Biochemist: The target is a protein containing a cold-shock domain. Where does our 92-residue minibinder sit on it?

Target: MRLGTVKSYDPQSGHGHITPSDGGRELNVFAHGVLDEIHPNSIVQFDIEFTKQGVEAVQVKLLSS

Starting binder: SPAVDRLTRQVEAARKLVEKLKGQPHPSLKGLLRAFRMATNANKFLRQIEEAREANGDDDKATKKLLRRFRDYLASASDWLEDAISEFLANN

Modelled complex:
Amino acid sequence: MRLGTVKSYDPQSGHGHITPSDGGRELNVFAHGVLDEIHPNSIVQFDIEFTKQGVEAVQVKLLSS
Amino acid sequence: SPAVDRLTRQVEAARKLVEKLKGQPHPSLKGLLRAFRMATNANKFLRQIEEAREANGDDDKATKKLLRRFRDYLASASDWLEDAISEFLANN
Repeated sequence: MRLGTVKSYDPQSGHGHITPSDGGRELNVFAHGVLDEIHPNSIVQFDIEFTKQGVEAVQVKLLSS
Repeated sequence: SPAVDRLTRQVEAARKLVEKLKGQPHPSLKGLLRAFRMATNANKFLRQIEEAREANGDDDKATKKLLRRFRDYLASASDWLEDAISEFLANN
């Protein structure tokens, strides 16, 4: 389980970015990986998944808005 | 430097809250998330300072050493906070 802050999320496109708590590279997040409604600056918990298209955040759950 | 002085105060504030939370047998999720947000904001500001110094060619050794200490501390604090929040969620 990782923690991070939502940098951006467009609910219309279902695409956004999460900044991990360790200050590492931003991770893509997609609608299929989001379990709660999230907004910019939301604190979230998530897992990292490695796919053929790259690294993305999955199982994204809201901790704080 | 005013930016480094401000970062120092942000890191000290985060450290004080983290130490207070470590002293509690059952720290609250609200307290843990507050400290997490403070550490995240400090880390973001630290990275902005590092980027500005790189762009300007600043290589002052004393400042570089101080920023490295802050980066190491913030990484350690974030690791502890992730573990503490995980423990809270697992028990509640």

Structural biologist: Its second and third helices lie across the target's strand residues L3, I43 and L63 and the loop around S21. The structures and every change in binding come from computation, with no measurement to confirm them.

Biochemist: Call the best design so far the parent. Is Q48A/E82M a better binder, a worse one, or equivalent?

Structural biologist: Far worse, by prediction, with no reliable binding pose. In helix 3, E82 rests on target L3 and hydrogen-bonds to target S21, while Q48 has no steady contact. Losing the carboxylate is the likelier cause, though the swaps aren't separated.

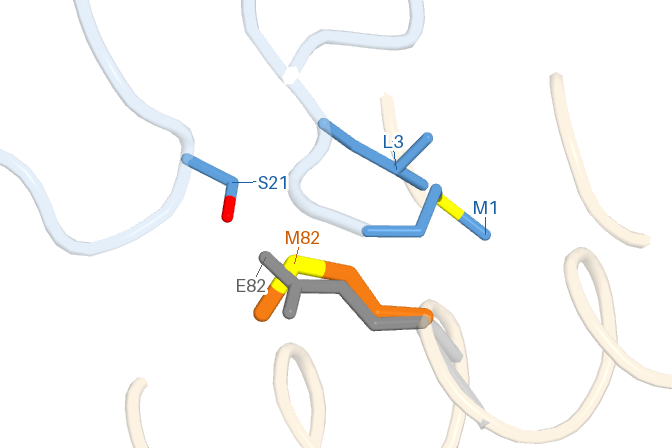
E82M on the parent's pose near target M1, L3 and S21, with the old side chain gray, the new orange and target residues blue. Each close-up shows one of several predicted models, with close polar atoms joined by dashes; a bond that most other predictions lack is treated as absent in the text.

Biochemist: Does L89S do anything to binding?

Structural biologist: Yes, it greatly weakens predicted binding. L89, in helix 3, packs against target L63. Small, polar serine probably cannot replace that hydrophobic contact.

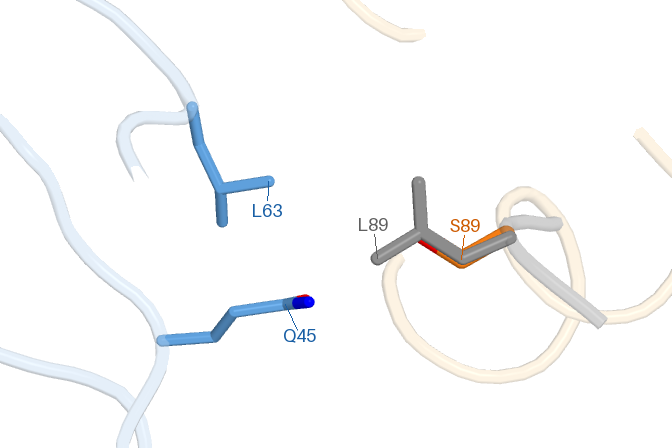
L89S near target Q45 and L63.

Biochemist: Which binds more tightly, R47N/E82K or the parent?

Structural biologist: The parent is predicted to, by far. R47 hydrogen-bonds to the backbone of target G23, which asparagine may be too short to reach, and lysine reverses E82's charge. Either could be responsible.

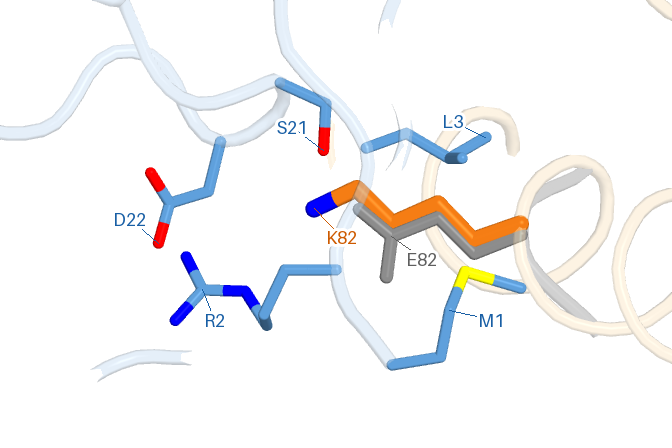
E82K on the parent's pose near target M1, R2, L3, S21 and D22.

Biochemist: How does S78A rate?

Structural biologist: It is a better predicted binder and becomes the parent. In helix 3, serine only grazes target S21, whereas alanine packs against it. Alanine also favors helices, which may help.

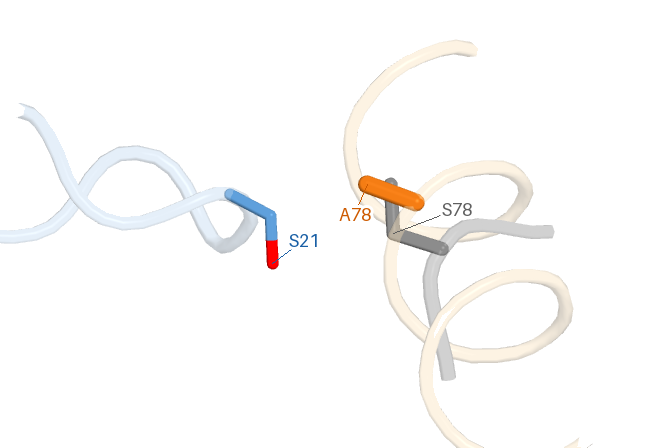
S78A beside target S21.

Biochemist: Does L33E/E82R change binding?

Structural biologist: Yes, predicted binding falls sharply. L33 covers target I43 and L63, a poor place for a charge. In this parent, E82 forms a salt bridge with target R2 and a hydrogen bond to target L3's backbone, so arginine could be repelled. Both swaps are suspect.

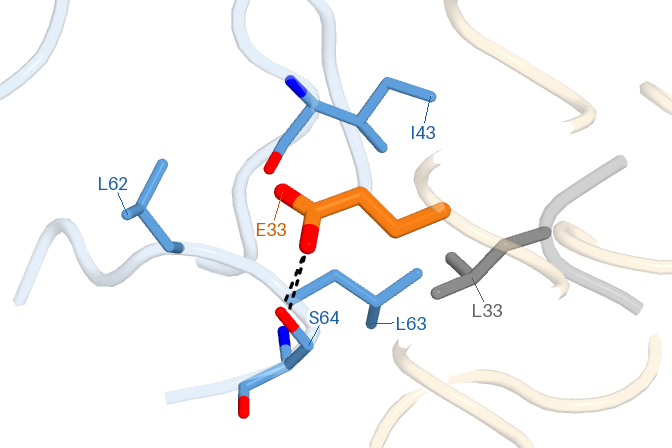
L33E near target I43, L62, L63 and S64.

Biochemist: Which holds tighter, R37S/E82F or the parent?

Structural biologist: The parent, by a wide computed margin. R37 lies on target I43 and hydrogen-bonds to target N41's backbone. Serine probably lacks that reach, and phenylalanine cannot make E82's salt bridge.

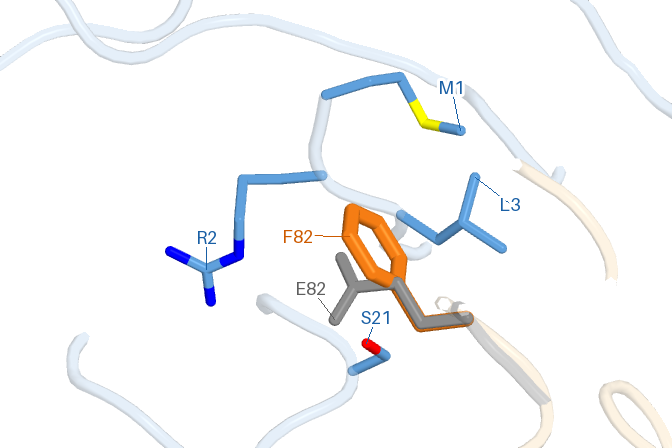
E82F on the parent's pose near target M1, R2, L3 and S21.

Biochemist: Is F36G/L81M better, worse or equivalent?

Structural biologist: Much worse, and the model cannot place it confidently. From helix 2, F36 spans target L3, S21 and I43, while L81 has no steady contact. I suspect the missing ring, or glycine loosening the helix, but cannot exclude L81M.

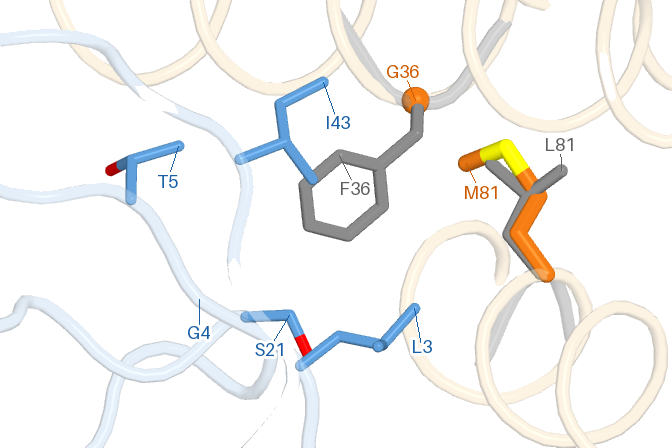
F36G/L81M on the parent's pose near target L3, G4, T5, S21 and I43.

Biochemist: Does N43Q have any effect?

Structural biologist: Yes, it weakens predicted binding. The binder's N43 has no steady target contact, and the longer glutamine merely brushes target S21. That doesn't explain the loss.

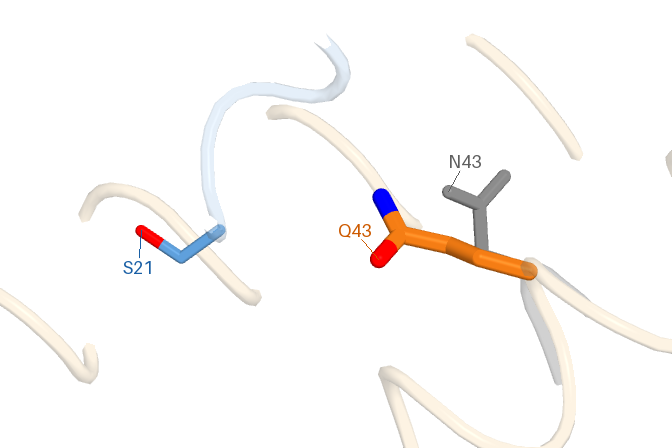
N43Q beside target S21.

Biochemist: Compare K44Y/S86Y with the parent. Which binds better?

Structural biologist: Neither; they are predicted to be about equal, so the parent stays. K44 has no steady partner and S86 just grazes target M1. Y44 packs against target K7 and E26, while Y86 meets target L3 and hydrogen-bonds to target Q45. Binder T40 also gains a hydrogen bond to target T5. Added contacts need not bring a net gain.

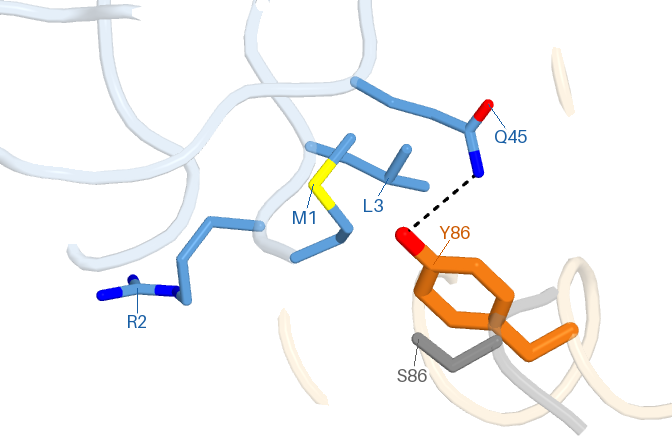
S86Y near target M1, R2, L3 and Q45.

Biochemist: What is the verdict on F36K?

Structural biologist: A far worse predicted binder, with no dependable pose. This swap isolates F36. Lysine presumably loses the ring's packing and puts a charge against the target's hydrophobic L3 and I43.

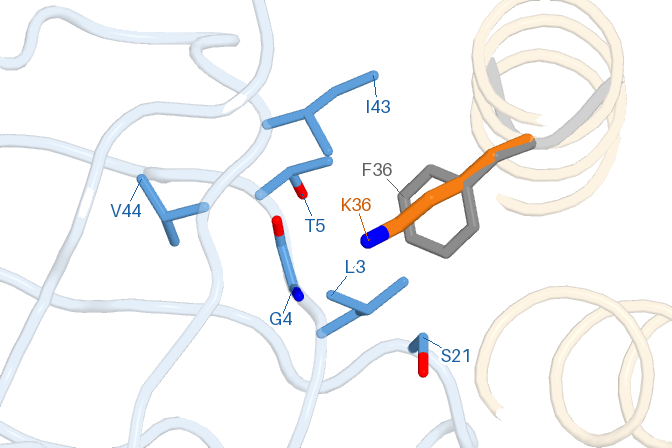
F36K on the parent's pose near target L3, G4, T5, S21, I43 and V44.

Biochemist: Does E82W matter for binding?

Structural biologist: Yes, this swap alone severely weakens modelled binding. Tryptophan is bulky and cannot pair with target R2 as glutamate does, suggesting that a larger surface is no substitute for the polar contacts.

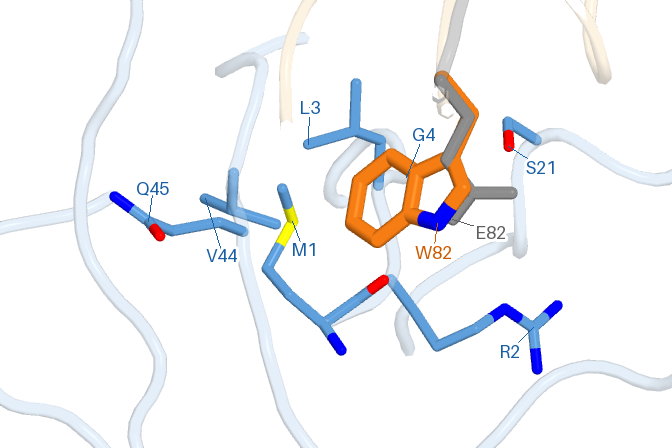
E82W on the parent's pose near target M1, R2, L3, G4, S21, V44 and Q45.

Biochemist: Which is tighter, L33A/K44R or the parent?

Structural biologist: The predictions strongly favor the parent. Alanine probably falls short of target I43 and L63, which L33 reaches. K44R keeps the charge at a position without steady contact, so L33A is the likelier cause.

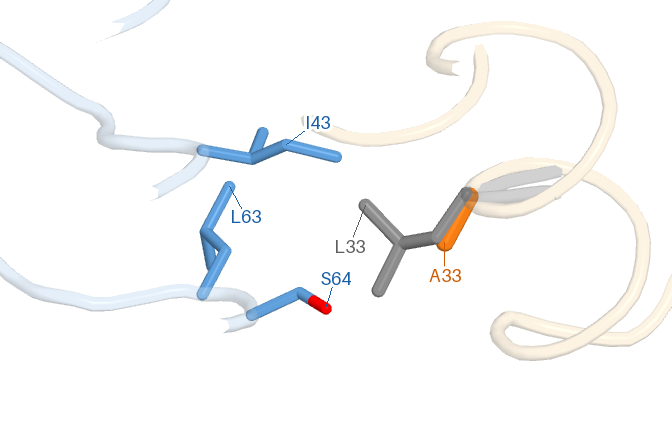
L33A on the parent's pose near target I43, L63 and S64.

Biochemist: Evaluate E82D/L89A: better, worse or equivalent?

Structural biologist: Far worse, as computed. Aspartate keeps the charge but may not reach target R2 and L3, while alanine trims the side chain that meets target L63. Given L89S, the second swap might suffice, so aspartate's own effect remains open.

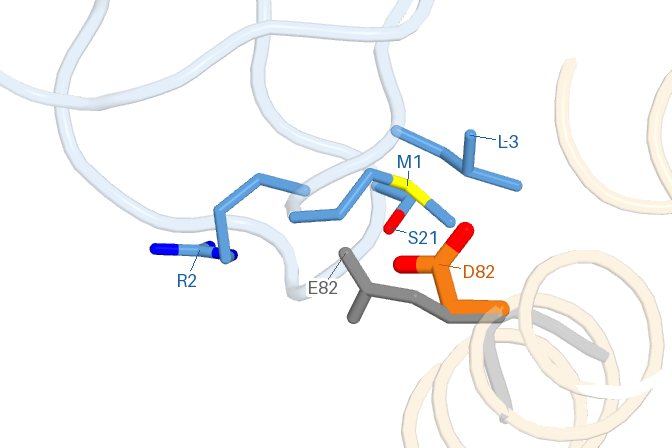
E82D on the parent's pose near target M1, R2, L3 and S21.

Biochemist: Does H26D/F70H affect binding?

Structural biologist: Yes, it strengthens predicted binding, and both swaps are kept. Neither loop position 26 nor helix 3 position 70 steadily touches the target, before or after, and binder L33 loses its contact with target L63. The contacts don't explain the gain.

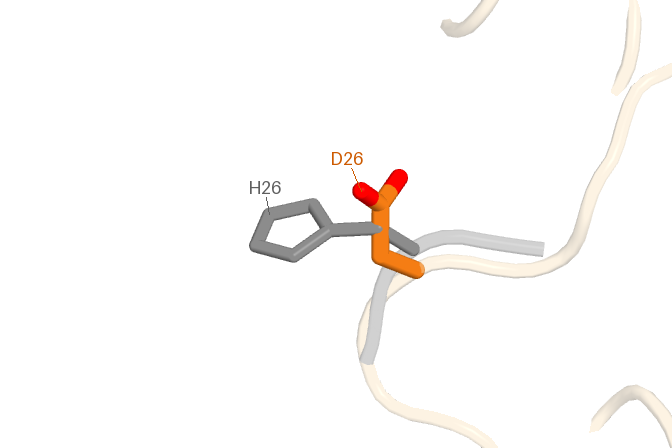
H26D, with no target residue close enough to draw.

Biochemist: Between D79V and the parent, which binds more tightly?

Structural biologist: They look equivalent in the predictions, so the parent stays. Neither side chain at this helix 3 position steadily contacts the target, which may be why the charge is dispensable.

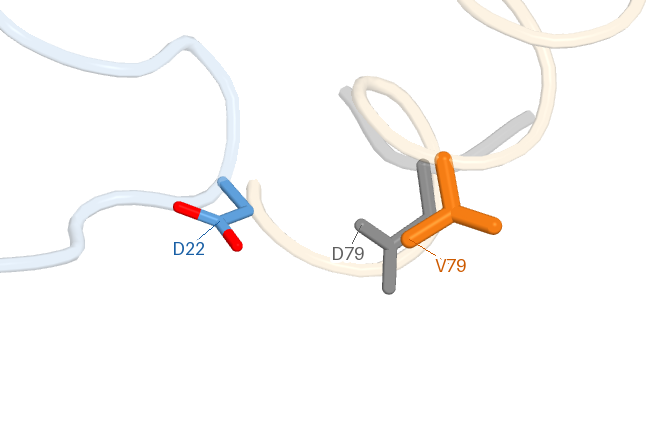
D79V near target D22.

Biochemist: How would you rate T40A?

Structural biologist: A better predicted binder, and the new parent. Both residues only skim target T5, so the contacts give no clear reason. Alanine may stabilize helix 2 better than branched threonine does.

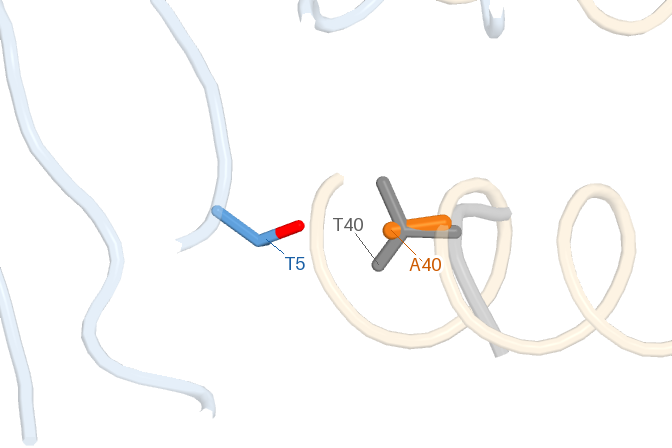
T40A beside target T5.

Biochemist: Does R37I/E82F make a difference?

Structural biologist: Yes, expected binding is much weaker. R37 now hydrogen-bonds to the backbones of target N41 and S65, and E82 engages target R2, L3 and S21. Neither hydrophobic replacement can supply those polar bonds, though I can't apportion the loss.

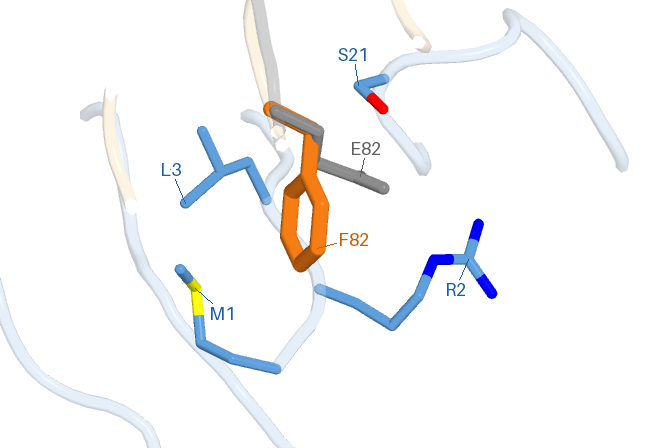
E82F on the parent's pose near target M1, R2, L3 and S21.

Biochemist: Which binds better, G31D/A39N or the parent?

Structural biologist: The variant is predicted to, so both swaps carry forward. These helix 2 positions make no steady target contact in either design. Replacing glycine might stiffen the helix, but that is conjecture, and neither swap is isolated.

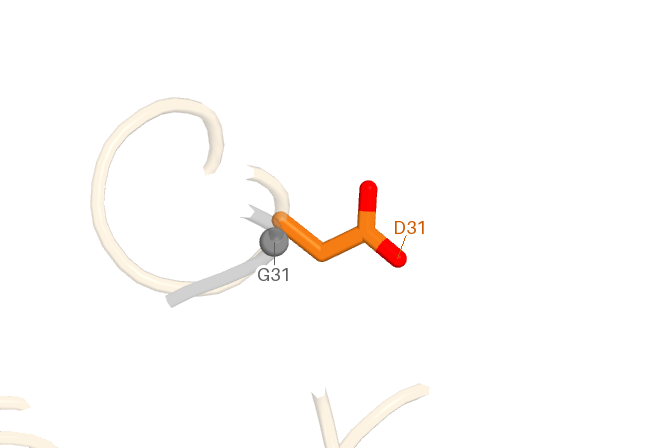
G31D, with no target residue close enough to draw.

Biochemist: Is F36N better, worse or equivalent?

Structural biologist: Far worse by prediction, with no convincing pose. Here F36 packs against target L3, G4, S21 and I43, a patch that asparagine is probably too small and polar to cover.

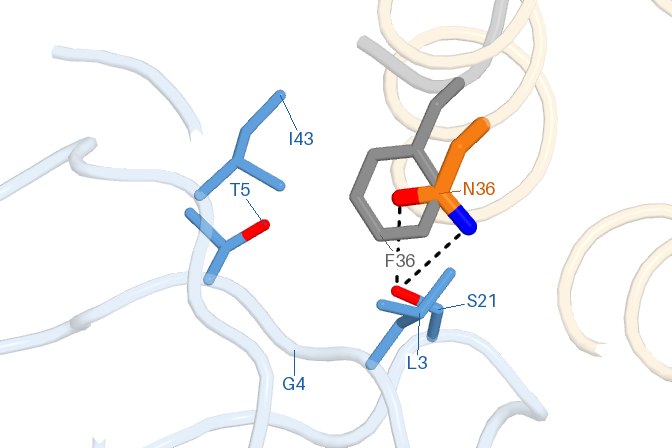
F36N near target L3, G4, T5, S21 and I43.

Biochemist: Which design is best overall?

Structural biologist: The one carrying H26D/G31D/A39N/T40A/F70H/S78A. It is predicted to bind far better than the start, with a confidently modelled interface.

Final binder: SPAVDRLTRQVEAARKLVEKLKGQPDPSLKDLLRAFRMNANANKFLRQIEEAREANGDDDKATKKLLRRHRDYLASAADWLEDAISEFLANN

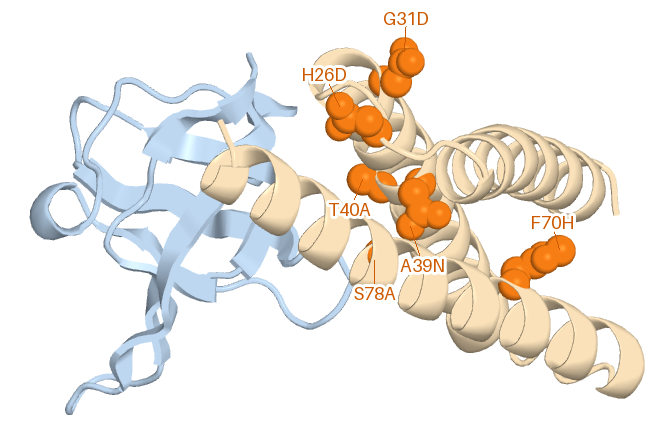
The final complex, with the target pale blue, the binder pale orange and side chains that differ from the start as orange spheres.

Biochemist: So what does this target want from a binder?

Structural biologist: The predictions favor large hydrophobic side chains over target L3, I43 and L63, supplied by binder L33, F36, I85 and L89. They also favor glutamate at 82, facing target R2 and L3's backbone. Binder R37, N43 and R47 add hydrogen bonds to the target backbone at N41, D22 and G23, and alanine suits binder positions 40 and 78.

The evidence is firmest for keeping F36, E82 and L89, since L33, R37 and R47 change only in pairs and I85 never changes. Avoid making the hydrophobic anchors small or polar, removing the negative charge at 82, or lengthening N43 to glutamine.